# Substitutions in a minibinder against a TPP-binding domain protein

The target is the thiamine pyrophosphate enzyme N-terminal TPP-binding domain-containing protein from Actinomycetes.

Target sequence: MNSNSYAASVASGIWAAEVDLVGYVPSVSVAPVITALVDTSGGAAGSSERVFPLSREEEAAGLIGALPLTGKLGAIVMQDNGFGNALTALTTFNVAYHLPMLIVANTRGGLGEYNSMIHTFSQHVPRVLEQFGIPFFELDRRSGPADWAAVVTEAGVHARMTFRPVVVLAHFWATDGKAA

Starting minibinder sequence: MDPHFKLIKEFAKVKDEKYELAEKKGYDINDSTFRNKLTFATIGLLVKSLAEVKNEEEPEKLADKAMKELEKLLE

A model of the two together, with the target as the first chain:
């Protein structure tokens, strides 16, 4: 069983969705996805013009989320608690102006979560997204890496077809990848 | 590099510089109302700049212009 096979599958899914530019907010929990994205972006080893860090989630929503105005698609990779920072921008810019974007967020508090302090915030993210009409799809250890890649790709297609941000909530915790 | 990607990356730098300036001027950069105002101003300037950018040499100039506009918000 390969460590981080789920992170590699997420990266593959993002590129298969024909995402042009990935912005990420650095964290330990998403670092394996970012490494996989850089390694598979088609650039020089260890670098990519298409994957870059951002300091805040609301900035990512604005900067990456403006890309569809040019006929391109952006993606954000971040932790799910970043929705606390991003939600106002997502709702008043991306949703309001009908701008597609793929958001892959590492999340916790699902099946197999042992840390009681984590359960309260992450378990409420889906309800918040529902309240604002932001589609989301959850991934956890009950499906394999190939299914994870497919769902990420289909979420990107969903965003393009519905002209709105679409979120993948990826429960890396309790997978063989153990990224968290 | 694609001019749109470069422009977005330059605007990311503008945003960081603006927060540094705001903090020096005594703004609470963790206040959500302040952060939202700065974010929306930045988005508006980015949208205008995306419509204008033509090549890899323009993003830095457009970002510098945007920074000057954002400084007016901080007086």

All structures and outcomes here are computed predictions, untested by experiment.

1. D2F+F11M+F40D greatly reduces predicted binding relative to the starting design, which remains the running best. In that design, binder Asp2 forms a salt bridge with target Lys72, binder Phe11 grazes target Leu63, and binder Phe40, on helix 2, rests against target Thr92. The mutant cannot be placed reliably on the target, so its contacts are unknown. Losing the salt bridge or burying a charge at position 40 could be costly, but neither change is isolated.

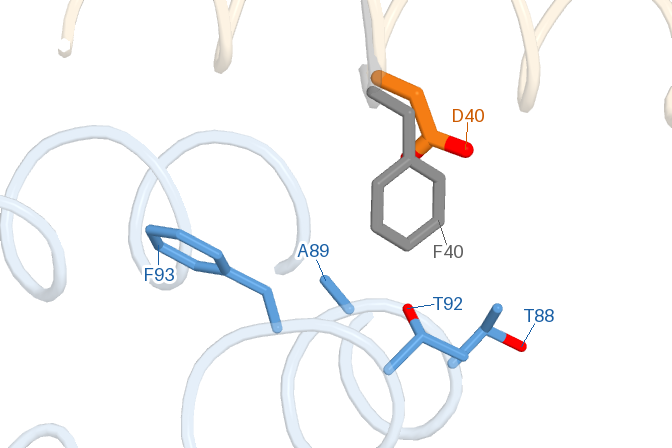
F40D beside target Thr88, Ala89, Thr92 and Phe93, with the old side chain in gray, the new one in orange and target residues in blue. Here and below, any dashes link polar atoms that lie close in one sampled model; the description keeps to bonds found in a majority of the models.

2. With K9Y+D16Q+L50Y, predicted binding is sharply reduced. Beforehand, binder Lys9 and Asp16 on helix 1 hydrogen-bond to the target's Glu49 backbone and Ser55, respectively, while binder Leu50 on helix 2 lies against target Ala66 and Thr70. No trustworthy arrangement emerges for the mutant. The bulky tyrosines may fit poorly, though there are no new contacts to check this against.

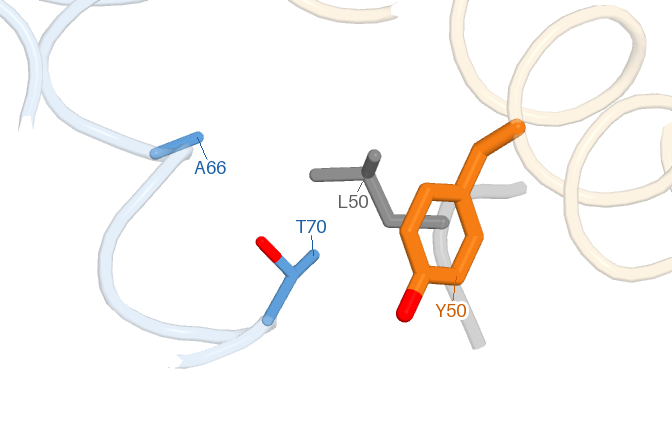
L50Y near target Ala66 and Thr70, with the mutant overlaid on the earlier design's pose.

3. K9I alone reduces predicted binding. The binder's new isoleucine still touches target Phe52, but has no side-chain amine to donate a hydrogen bond to the backbone of target Glu49. Lysine probably suits this spot because it offers both a nonpolar stem and a polar tip, and it stays.

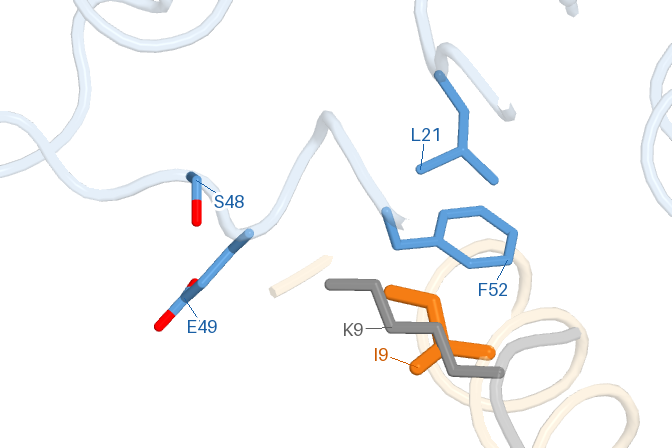
K9I with target Leu21, Glu49 and Phe52.

4. F5L+I8V improves predicted binding and becomes the running best. Both helix 1 side chains shrink while staying hydrophobic. Binder Leu5 keeps target Asp20 and Leu67, and trades target Leu21 and Arg50 for Lys72. Binder Val8 retains target Leu21, Leu63 and Leu67 but lets go of Phe52. Nearby, the binder's Asp2, Lys9 and Ala12 gain packing against the target's Lys72, Leu21 and Phe52, respectively. Smaller side chains may let the helix settle more snugly, although the credit cannot be divided between the two.

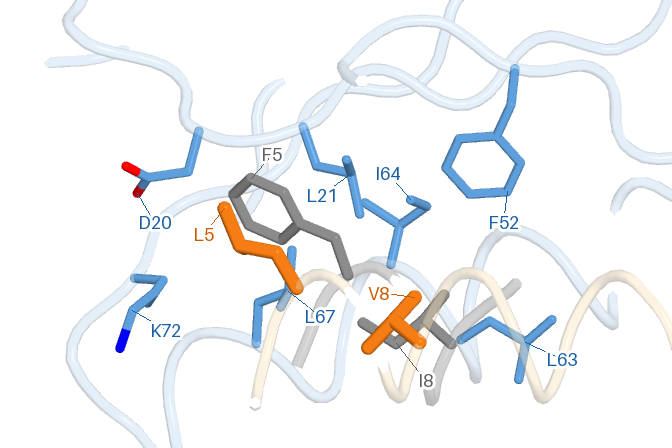
F5L+I8V among target Asp20, Leu21, Phe52, Leu63, Leu67 and Lys72.

5. K15V gives greatly improved predicted binding and is carried forward. Binder Lys15, on helix 1, lies along target Leu54 and Glu59, whereas valine meets target Glu59 and Leu63. Binder Phe11 now also presses on target Leu63 and binder Thr39 hydrogen-bonds to target Glu59, while binder Asn36 loses target Thr88. Despite the neighboring acid, a compact hydrophobic residue seems to serve better than a long cation, perhaps by tightening the nonpolar cluster around target Leu63.

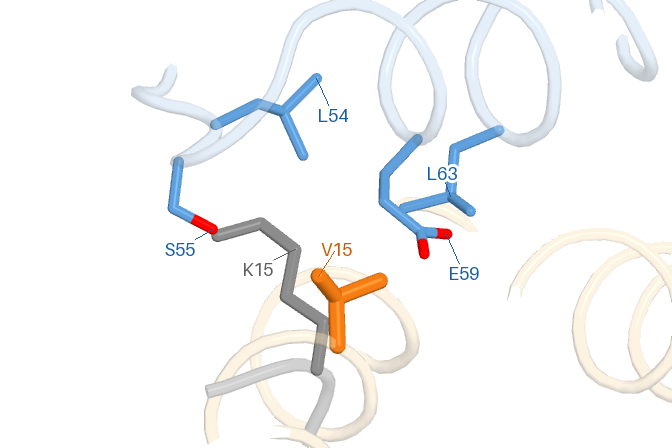
K15V with target Leu54, Glu59 and Leu63.

6. For H4Y+K18R+I43S, predicted binding is strongly reduced. Binder Tyr4 keeps target Thr70 but loses the histidine's packing and hydrogen bond with target Lys72. Binder Arg18 preserves the lysine's salt bridge to target Glu59. On helix 2, binder Ile43 covers target Gly62 and Phe93, while serine only skims the glycine. Packing also lapses between binder Asp2 and target Lys72, and between binder Phe40 and target Ala89. Lost hydrophobic cover at position 43 is a plausible cause, but is not separated from the other changes.

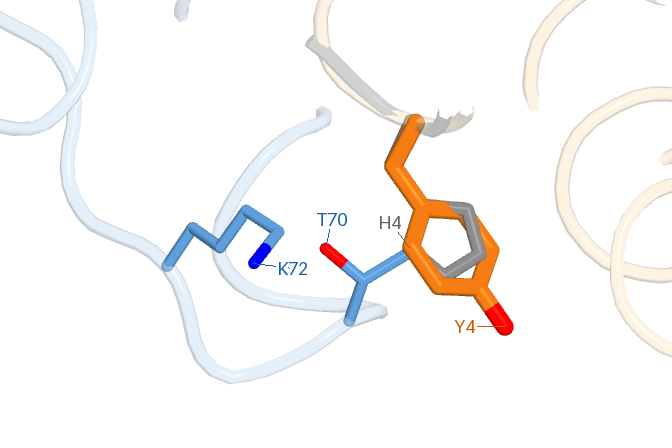
H4Y beside target Thr70 and Lys72.

7. D16G leaves predicted binding essentially unchanged, and the running best keeps Asp16. Glycine gives up the hydrogen bond to target Ser55 and makes no lasting contact, and binder His4 also parts from target Lys72. These interactions therefore appear to contribute little.

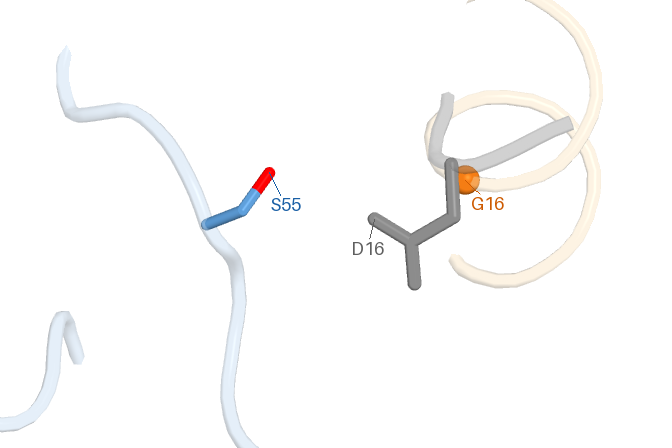
D16G beside target Ser55.

8. M1R+F11E+K18Q reduces predicted binding by a wide margin. In the running best, the binder's Met1 touches target Glu49, its Phe11 sits on target Leu63, and its Lys18 pairs with target Glu59. The mutant's placement is too uncertain for contacts to be read. A carboxylate at position 11 would be a poor partner for leucine, which is one possible explanation.

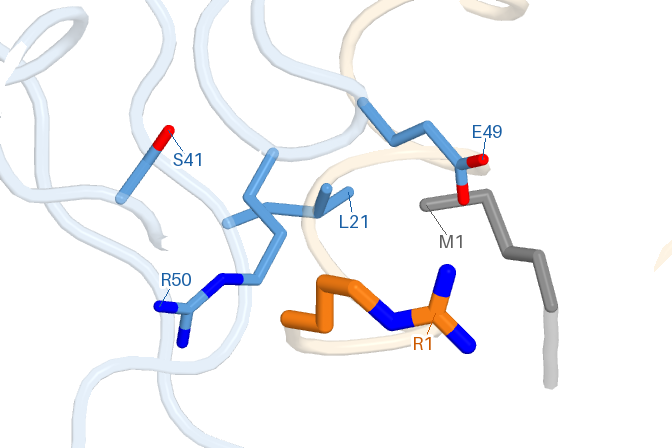
M1R near target Glu49 and Arg50, with the mutant superimposed on the earlier design's pose.

9. After A12L, predicted binding is reduced. Binder Ala12, on helix 1, touches target Phe52, and leucine additionally reaches target Leu54. However, the hydrogen bonds from binder His4 to target Lys72 and from binder Asp16 to target Ser55 disappear. Mutant 7 loses both without penalty, so the likelier problem is bulk that disturbs the seating of the helix.

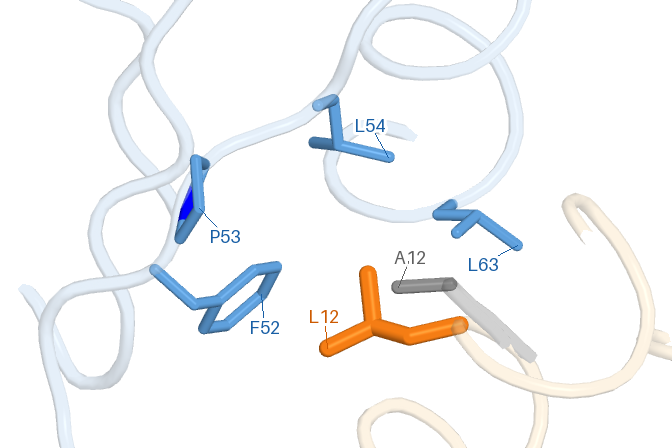
A12L with target Phe52, Leu54 and Leu63.

10. K61Q leaves predicted binding about the same and is not kept. The position is on binder helix 3, where neither lysine nor glutamine makes a persistent contact with the target.

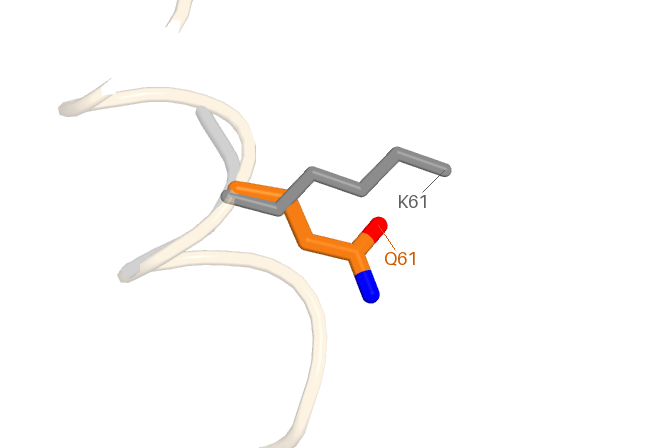
K61Q, with no target residue near enough to be drawn.

11. With V8Y, predicted binding is greatly reduced. The tyrosine keeps valine's contacts with target Leu21, Leu63 and Leu67, adds target Ala66, and hydrogen-bonds to that residue's backbone and to target Thr70. Meanwhile, binder Asp2 and His4 lose packing on target Lys72, and the histidine loses its hydrogen bond. The contacts alone do not explain so large a drop. The ring may be too big or too polar for this leucine-lined patch, consistent with the smaller valine faring well in mutant 4.

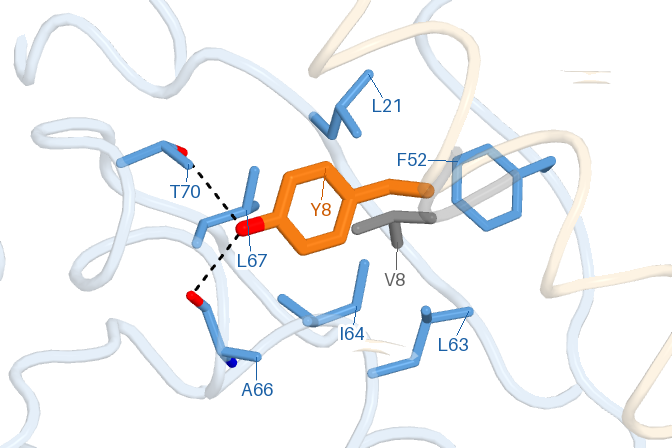
V8Y among target Leu21, Leu63, Ala66, Leu67 and Thr70.

12. D2I+A12E+D16E results in much reduced predicted binding. Binder Ile2, in the N-terminal loop, only brushes target Lys72, so the aspartate's salt bridge is gone. Binder Glu12 still meets target Phe52, and binder Glu16 keeps the hydrogen bond to target Ser55. The binder's His4 and Lys9 lose the target's Lys72 and Leu21, respectively. The missing charge pair and a larger, charged residue at position 12 may both contribute.

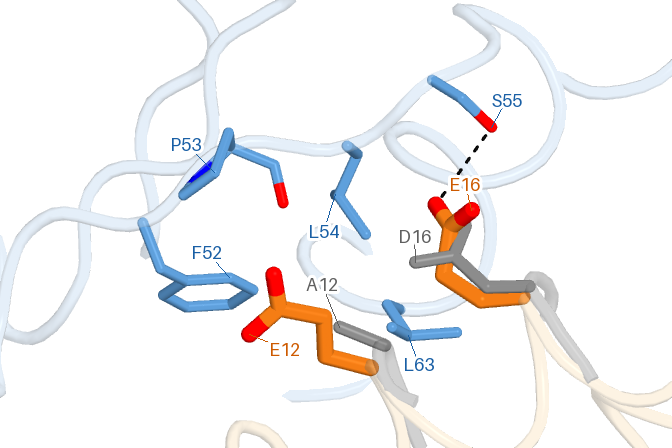
A12E+D16E with target Phe52, Leu54 and Ser55.

13. D2L+F40L+I43T reduces predicted binding. Binder Leu2 touches target Lys72 without a salt bridge. Binder Phe40 spans target Ala89, Thr92 and Phe93, but leucine scarcely reaches the threonine. Binder Thr43 keeps target Gly62 and Phe93, though with a more polar side chain. The binder's Asn36 and Val47 pick up the target's Thr88 and Phe93, respectively, and binder His4 loses target Lys72. Thinner packing on helix 2 or the lost charge pair could be responsible.

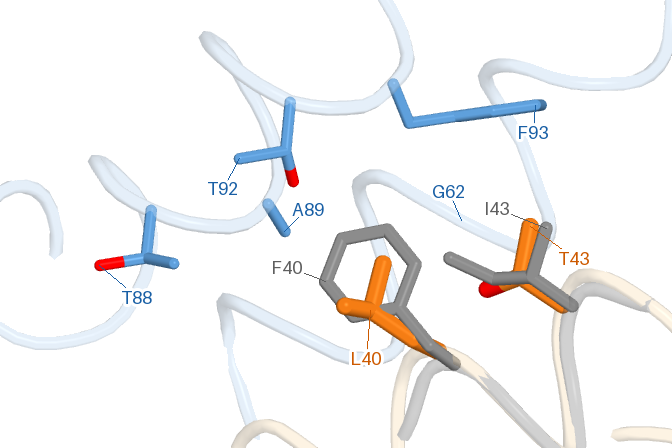
F40L+I43T with target Gly62, Ala89, Thr92 and Phe93.

14. For A12G+K18V+S49A, predicted binding is improved, making this the running best. Binder Gly12 gives up target Phe52 and only grazes target Leu54 and Leu63. Binder Val18 drops the salt bridge to target Glu59, and binder position 49 has no stable contact before or after. Binder Phe40 gains target Thr88, while binder Val15 loses target Leu63 and binder Tyr19 loses its packing and hydrogen bond with target Glu59. These changes, mostly losses, do not explain the gain, and no single substitution can be credited.

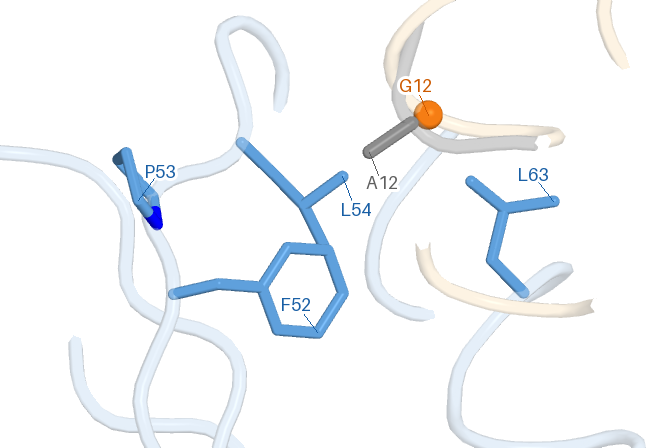
A12G with target Phe52, Leu54 and Leu63.

15. F40Y leaves predicted binding effectively unchanged, so phenylalanine stays. Binder Phe40 lies against target Thr88, Ala89 and Thr92. Tyrosine packs only against the last, but hydrogen-bonds to it and to the backbone of target Thr88. Binder Asp16 also gains a salt bridge with target Arg56. The polar gains may simply offset the lost packing and the cost of removing water from the hydroxyl.

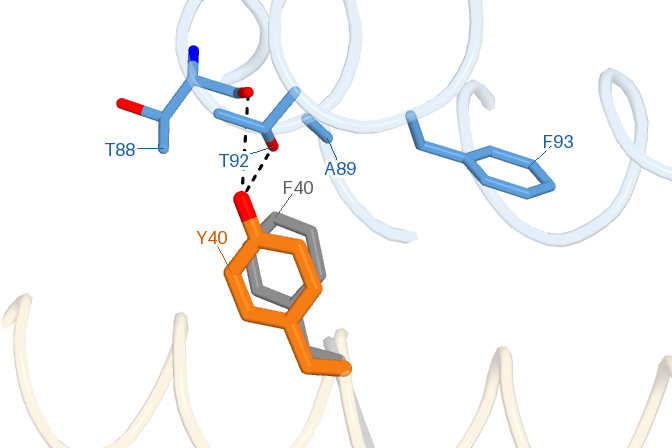
F40Y with target Thr88, Ala89 and Thr92.

The best design overall is mutant 14, carrying F5L+I8V+A12G+K15V+K18V+S49A. Its predicted binding is greatly improved over the start, and its interface is modelled with confidence.

Final sequence: MDPHLKLVKEFGKVVDEVYELAEKKGYDINDSTFRNKLTFATIGLLVKALAEVKNEEEPEKLADKAMKELEKLLE

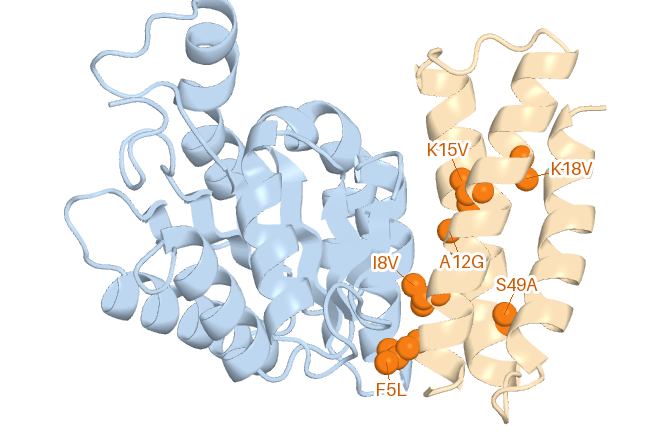
The final complex, with the target in pale blue, the binder in pale orange and side chains that differ from the start as orange spheres.

The predictions favor a largely hydrophobic interface carried by two binder helices. On helix 1, they favor modest nonpolar side chains: Leu5 and Val8 against the target's Leu21, Leu63 and Leu67 patch, and Val15 beside target Glu59. Binder Phe11 adds cover on target Leu63. Binder position 12 does best when small, and position 9 prefers lysine, which reaches the target's Glu49 backbone, over isoleucine.

On helix 2, the favored designs have an aromatic ring at position 40 against target Thr92 and isoleucine at 43 over target Gly62 and Phe93, with binder Leu46, Val47 and Leu50 continuing the nonpolar face. They also keep binder Asp2 paired with target Lys72. The case for Asp2, Phe11, Ile43, Leu50 and a ring at 40 in the binder rests on combined substitutions, so it is tentative.

The predictions argue against bulk at binder positions 8 and 12 and, less certainly, against acids at 11, 12 and 40 or small polar residues at 43. Extra hydrogen bonds do not by themselves improve predicted binding; a good fit appears to matter more.